Mutating a minibinder against a Bacteroidota toxin

The target is a toxin from Bacteroidota, or possibly one domain of it.

Target sequence: MTKDIVQSFLDDFKVKMMILDIVFLNNRVKNAQTLALLEIPVSKQKQIIEELAIENYSEGPIEDTNFVGSPLWVFGKSIKGHELYIKISMGLPNRSTICISFHIAEFPINYPLK

Starting binder sequence: NEEEEEKRRRKLIKIAILLAKFLKIFFKIFKREFKKFRKKAKKGGGSPAGFLKYMIHVFSKMLLKFLRYMILYLLNQDEDEEYEEQEYEQEEQ

This is the structural model for those sequences.
């Protein structure tokens, strides 16, 4: 049932992102360094999120009692020859979606649905 | 008066654009599910009526979410500054 759950999350996330947008925390050092190294503009970041599929799923839902109140979901995706660690959340009910992590992975990412 | 009419016109255009994007997302989901249905039908499984009923359920669910987000968008035009002001601790990788 994990494939259906992840697909449902992605479908819901993309609808919310389309209407209420996504916030990227690009002031975080790892994220900023990745964007600079790979020369990724913000418009490309959103496109990369829109292209996430269940095959990119790595981990989640992860409960985050210290941050947003919505579970965290981890994905991986190869961009310009580098494996990116991507962490997203539905965010708060009345707010945009959020991408917390968008950086080159420090460790190999597992893809249980690939 | 003219300002208010122009503001309403821009809002209507924005709503139309978002509706078009919503339909595009649903179409992608429909294509994905239709491919699964065709594969199952070739092996003698699944029914066309069942597939249609499922897709109507999916569309209705997505439409309600779209309307909910649209209402929130229209009622709350403030920026999402709170996320930018939050301090995030280093996360495990």
């Amino acid at each position: 049932m994990t494939k259906d759950i992840v697909q449902s999350f992605l479908d819901d996330f993309k609808v919310k992102m389309m209407i209420l947008d996504i916030v990227f925390l690009n002031n975080r050092v790892k994220n900023a360094q990745t964007l600079a190294l790979l020369e990724i503009p913000v418009s490309k970041q959103k496109q990369i999120i829109e292209e996430l599929a269940i095959e990119n799923y790595s981990e989640g839902p992860i409960e985050d009692t210290n941050f947003v109140g919505s579970p965290l979901w981890v994905f991986g995706k190869s961009i310009k020859g580098h494996e990116l660690y991507i962490k997203i959340s539905m965010g708060l009910p009345n707010r945009s979606t959020i991408c917390i992590s968008f950086h080159i992975a420090e460790f190999p990412i597992n893809y249980p649905l690939k | 008066n003219e300002e208010e009419e122009e503001k309403r016109r821009r809002k209507l255009i924005k709503i139309a654009i978002l509706l078009a994007k919503f339909l595009k997302i649903f179409f992608k989901i429909f294509k994905r599910e239709f491919k699964k249905f065709r594969k199952k039908a070739k092996k003698g499984g699944g029914s066309p009526a069942g597939f249609l009923k499922y897709m109507i359920h999916v569309f209705s669910k997505m439409l309600l979410k779209f309307l909910r987000y649209m209402i929130l968008y229209l009622l709350n035009q403030d920026e999402d500054e709170e996320y930018e002001e939050q301090e995030y601790e280093q996360e495990e990788q």

All structures and effects on binding described here were computed, and none was measured.

The first mutant, D to N at position 78 with E to F at position 91, was predicted to be advantageous. Binder position 78, in a loop, made no lasting contact either way. In the third helix, E91 had only grazed target K87, whereas F91 lay against target F67, L72 and I100 and formed a backbone hydrogen bond with R28. Covering that hydrophobic patch probably helped, though neither mutation was tested alone. This mutant became the parent sequence.

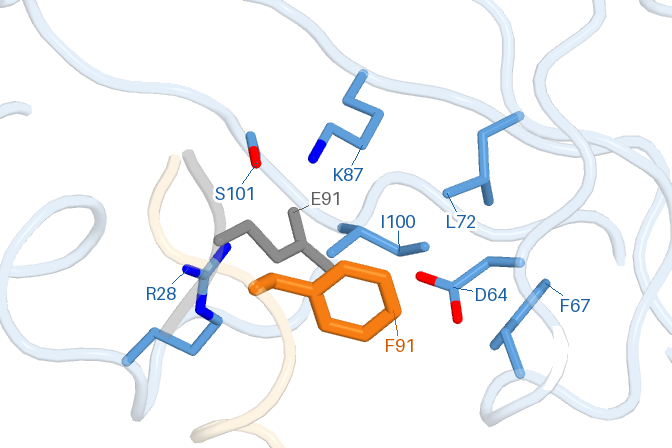
E to F at position 91, with the old side chain gray, the new one orange and target residues, including R28, F67, L72 and I100, blue. Here and below, any dashes link polar atoms that lie close in one sampled model; the description keeps to bonds found in a majority of the models.

E to L at position 92 scored below the parent sequence. The leucine reached target L25, but the backbone hydrogen bond to target K30 disappeared. The binder also moved, and its Y83 lost hydrogen bonds to the backbone of target L92 and S96, which may have outweighed the new hydrophobic contact.

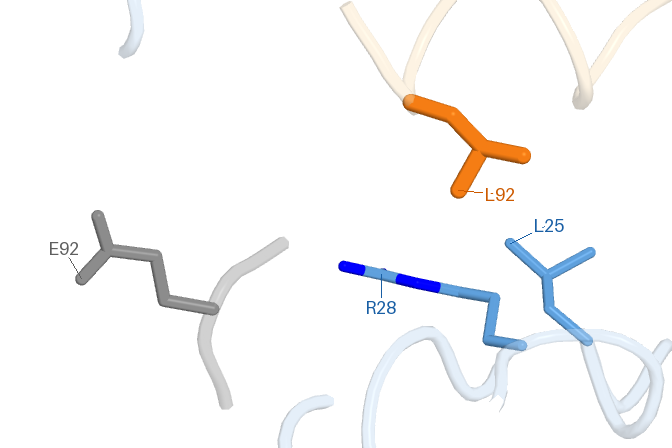
E to L at position 92 near target L25 and R28, with the old binder overlaid on the new pose.

Y to E at position 83 with F to Q at position 91 was predicted to be harmful. Binder Y83 had rested among target V23, G91, L92, R95 and I98, while the glutamate held no stable contact. Q91 left the phenylalanine's patch and only brushed target N66. Replacing both rings with polar side chains plausibly loosened the third helix.

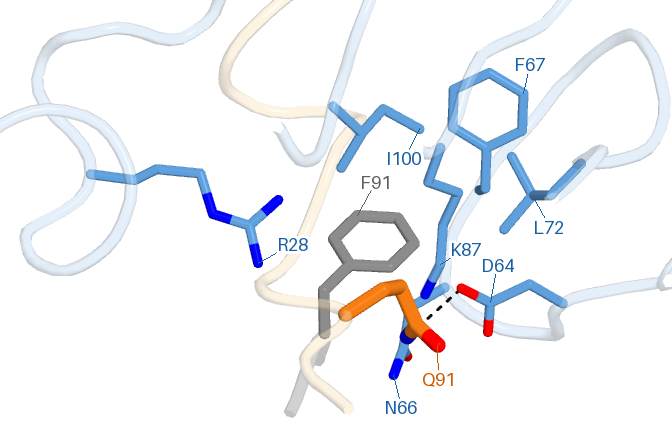
F to Q at position 91, with target residues including N66, F67, L72 and I100.

K to L at position 65 with E to L at position 92 was disfavored by the calculation. In the second helix, L65 still touched target D12 but could not keep the lysine's salt bridge. Binder L92 met target L25, F67 and I100, yet the binder shifted and its first helix lost contacts with target V15 and I19. Since L92 had already been disfavored alone, the cost of L65 was unclear.

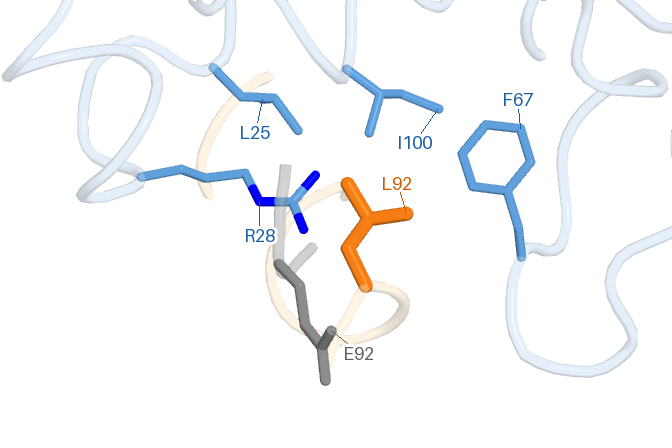
E to L at position 92 near target L25, R28, F67 and I100, with the old binder overlaid on the new pose.

F to Y at position 22 with Y to Q at position 73 was predicted to be tolerated, scoring about level with the parent sequence, which was kept. Binder position 22 lost a faint contact with target M18, and position 73 skimmed target I19 and L20 as before. Neither original ring seemed to contribute much.

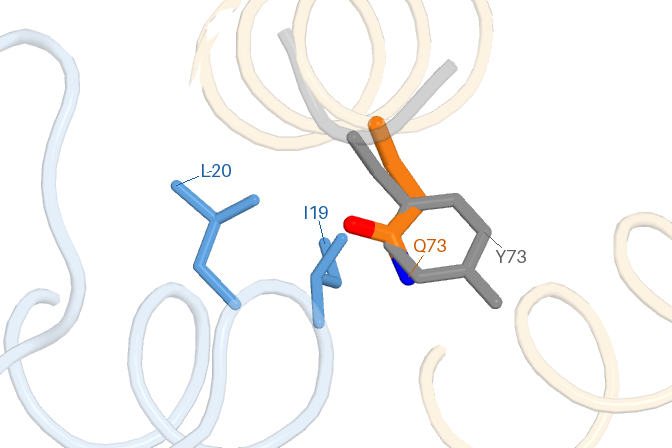
Y to Q at position 73 beside target I19 and L20.

F to K at position 66 with F to Q at position 91 gave a large predicted loss. The complex could not be modelled reliably, so the new contacts were unknown. Binder F66 had leaned on target I19, and a charged lysine would be expected to suit that nonpolar neighbor poorly, but F91 was removed too.

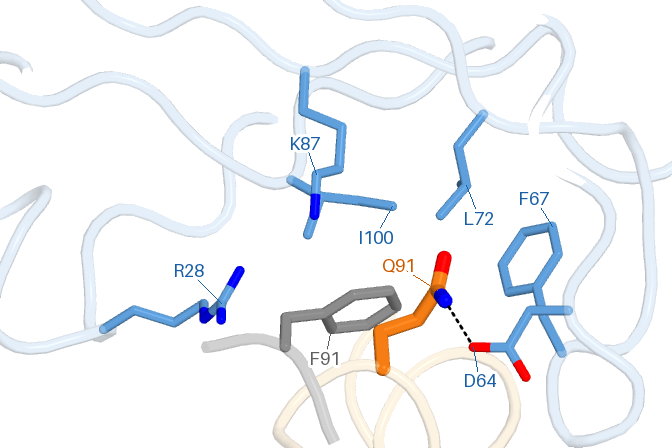
F to Q at position 91, with target residues including R28, F67, L72 and I100.

F to Y at position 22, on its own, was predicted to be harmless but no improvement, and was not kept. Both rings only grazed target M18, so the added hydroxyl apparently mattered little.

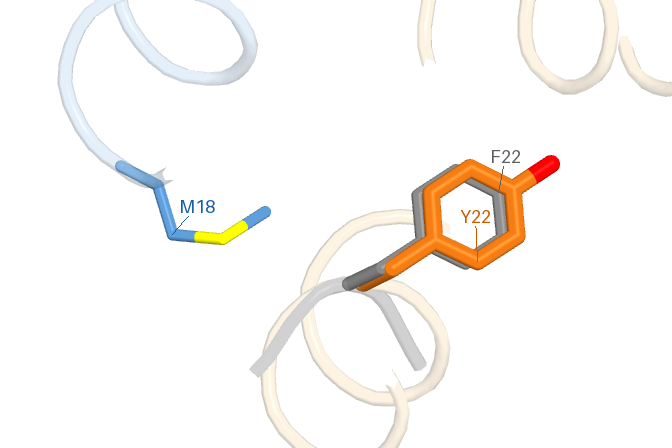
F to Y at position 22 beside target M18.

Y to E at position 69 with F to N at position 91 was predicted to be highly damaging. Binder Y69 had spanned V15, K16, I19 and L20 on a target helix, and the glutamate retained only I19. N91 found no lasting partner, and the repositioned binder lost the salt bridge from its K65 to target D12. Small polar side chains probably could not cover these surfaces as the rings had.

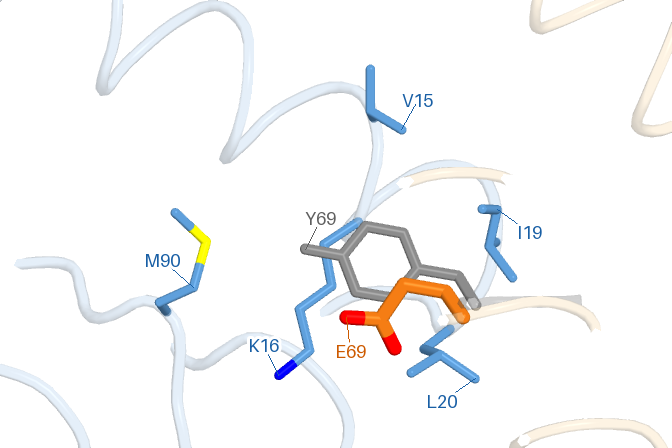
Y to E at position 69, with target V15, K16, I19, L20 and M90.

Y to N at position 73 was favored by the calculation and carried forward. Where the tyrosine had skimmed target I19 and L20, the asparagine hydrogen-bonded to the backbone of I19. Glutamine had not made this bond, suggesting that the shorter amide had the appropriate reach. Contacts also changed in the third helix, where binder E82 and E85 gained hydrogen bonds to target R95 and N27, and binder F91 left target F67.

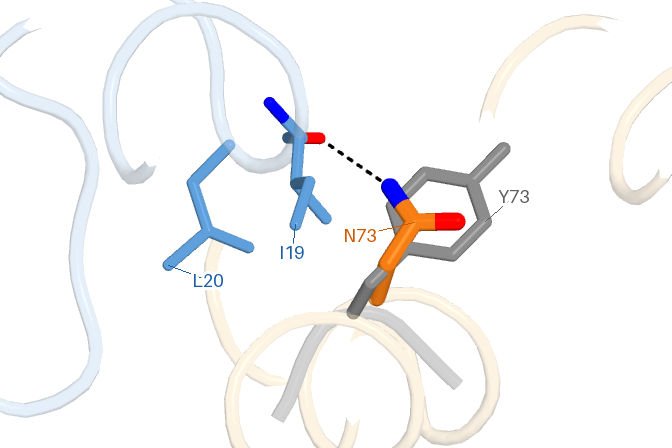
Y to N at position 73 beside target I19 and L20.

F to L at position 66 with L to F at position 72 scored far below the new parent sequence. Binder position 66 kept target I19 but lost M18, and position 72 kept target N94 but lost L20. The hydrogen bond from binder N73 also vanished. Both replacements were hydrophobic, so shape seemed to matter as well as chemistry.

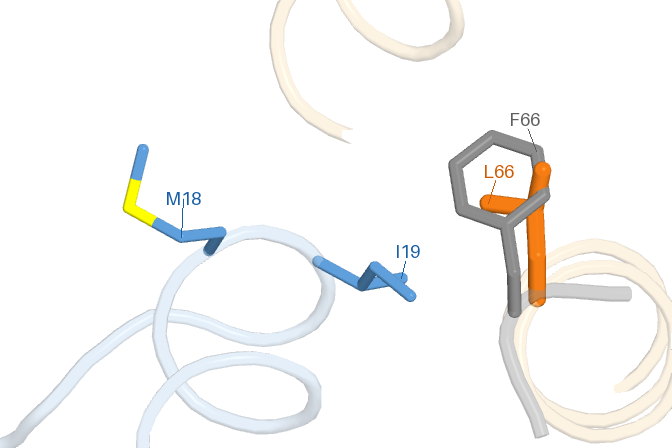
F to L at position 66 beside target M18 and I19.

F to H at position 66 with Q to I at position 90 was predicted to be damaging. The histidine touched target V15 and I19 instead of M18 and I19, while binder position 90 traded faint contacts with target D64 and N66 for one with R28. A smaller, more polar ring may have fitted less well, although the third helix also lost its hydrogen bond to target N27.

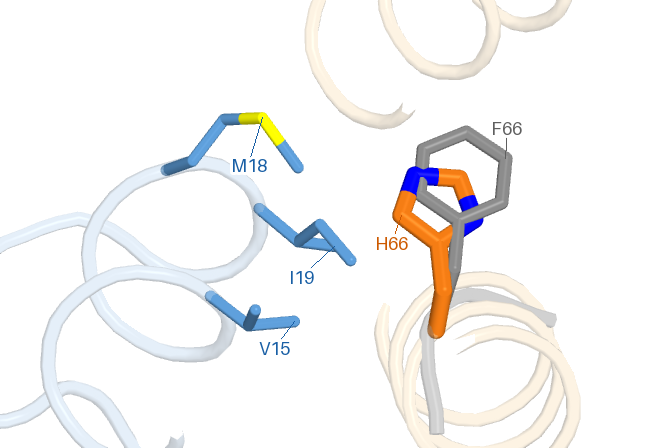
F to H at position 66 beside target V15, M18 and I19.

E to K at position 89 produced a predicted loss. Neither side chain made a lasting target contact, but the binder moved and its E81 and E82 let go of target R95. The contacts did not clearly explain the result.

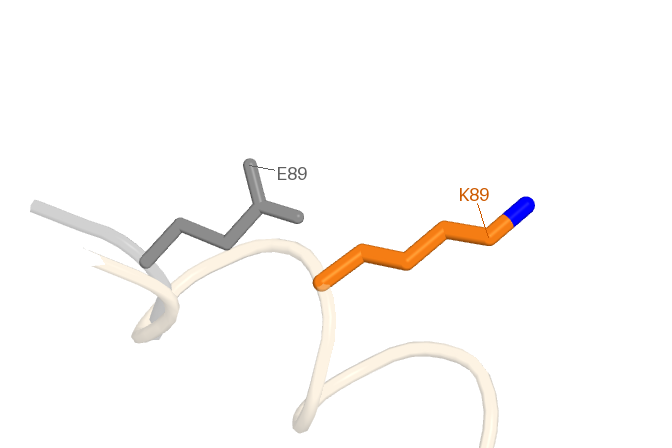
E to K at position 89, with the old binder overlaid on the new pose and no target residue near enough to draw.

K to R at position 61 was predicted to be neutral and was not kept. The arginine formed a salt bridge with target D12 that the lysine had lacked. Binder E81 and E82 again released target R95, perhaps offsetting that gain.

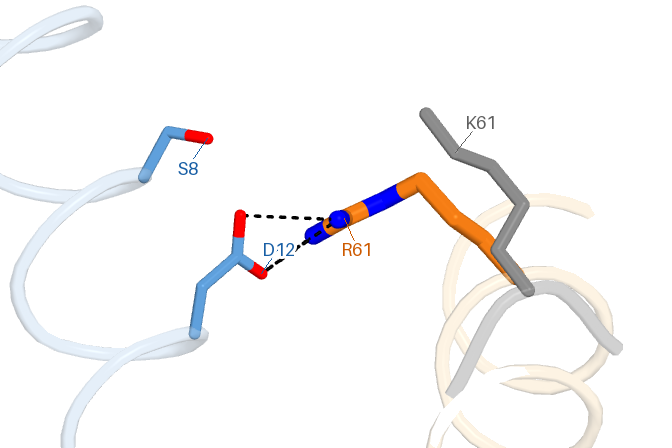
K to R at position 61 near target S8 and D12.

R to E at position 32 with F to Y at position 66 was strongly disfavored by the calculation, which gave no trustworthy complex. Binder R32, in the first helix, had touched target Q7 and formed a salt bridge with D11, which a glutamate would be expected to repel. The tyrosine may also have brought a hydroxyl into nonpolar surroundings, and the two effects could not be separated.

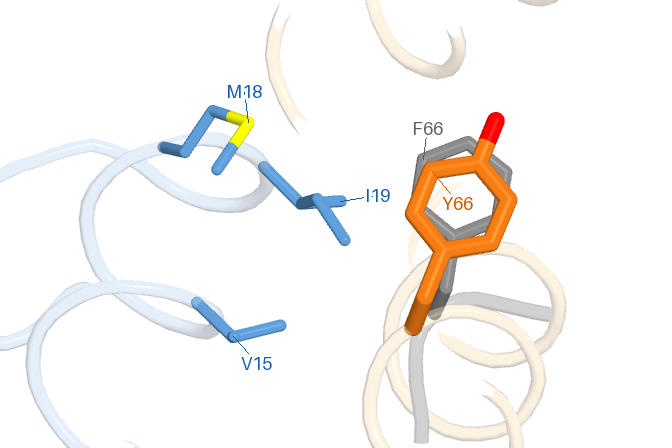
F to Y at position 66 near target V15, M18 and I19.

E to Q at position 81 with E to Y at position 84 was predicted to be helpful and became the parent sequence. Binder position 81 exchanged its salt bridge with target R95 for a hydrogen bond to the backbone of F24, and binder D80 paired with R95 instead. Position 84, previously unengaged, now lay against target V23, R95 and I98 and hydrogen-bonded to the backbone of L92 and S96. As the binder shifted, Y84 thus took over much of the role of Y83. The site seemed to suit tyrosine, which offers both a ring and a hydroxyl.

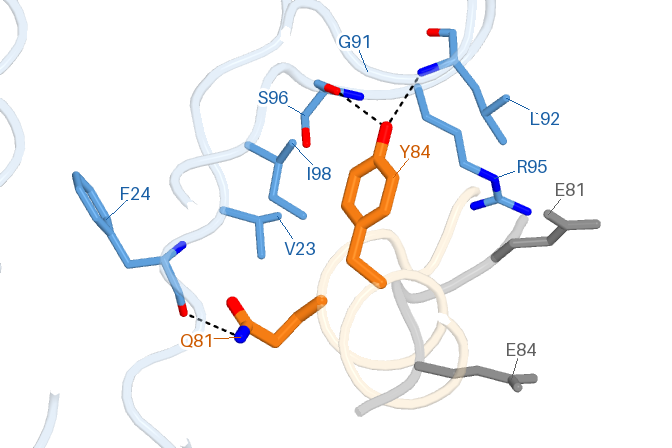
E to Y at position 84 and E to Q at position 81, with target residues including V23, F24, L92, R95, S96 and I98 and the old binder overlaid on the new pose.

I to F at position 25 with K to R at position 61 scored above the parent sequence and was kept. In the first helix, F25 retained the isoleucine's contacts with target V15 and M18 and extended to D11 and K14. Binder R61 again paired with target D12. Because R61 alone had been neutral, the larger ring was the likelier source of the predicted gain, though that test used an earlier parent sequence.

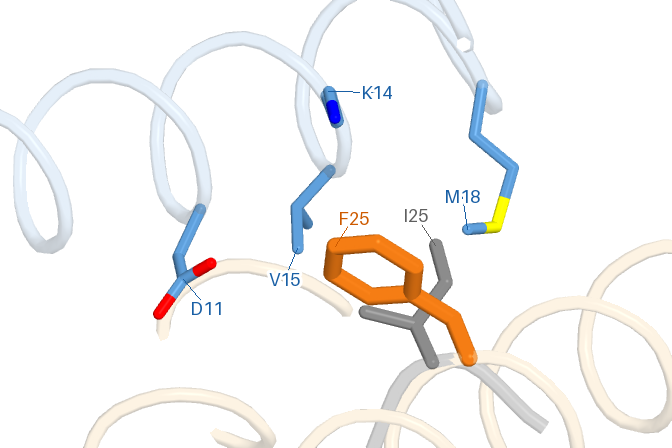
I to F at position 25 against target D11, K14, V15 and M18.

That mutant was the best overall, scoring far above the starting binder with a confidently predicted interface. It carried F25, R61, N73, N78, Q81, Y84 and F91.

Final binder sequence: NEEEEEKRRRKLIKIAILLAKFLKFFFKIFKREFKKFRKKAKKGGGSPAGFLKYMIHVFSRMLLKFLRYMILNLLNQNEDQEYYEQEYEQFEQ

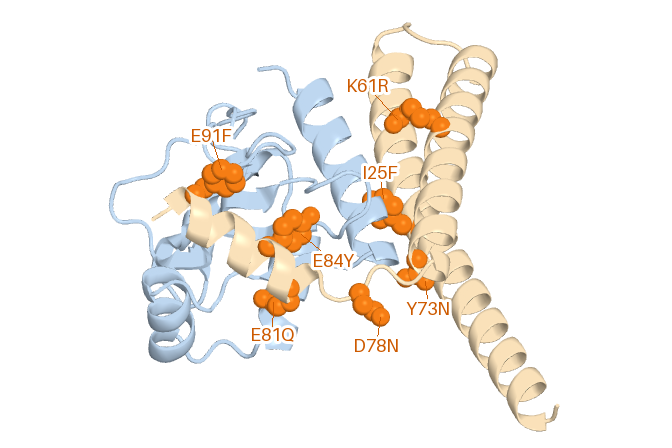
The final complex, with the target pale blue, the binder pale orange and side chains that differ from the start as orange spheres.

The predictions favor covering the target's helical face at V15, M18, I19 and L20 with large hydrophobic side chains, here binder F25, F66, Y69 and L72. Nearby, they favor positive binder residues, R32 and K65, opposite target D11 and D12, and a short amide at binder position 73 to reach the backbone of target I19.

Along the third helix, they favor a tyrosine, finally binder Y84, against target V23 and I98 and bonded to the backbone of L92 and S96, with an acidic neighbor for target R95. Phenylalanine was also favored at binder position 91, although it ended up touching only target N66.

The calculations argue against leucine at binder position 92 and lysine at 89. Every mutant that replaced binder R32, K65, F66, Y69, L72, Y83 or F91 was also disfavored, but those mutations came in pairs, so their individual costs remain uncertain.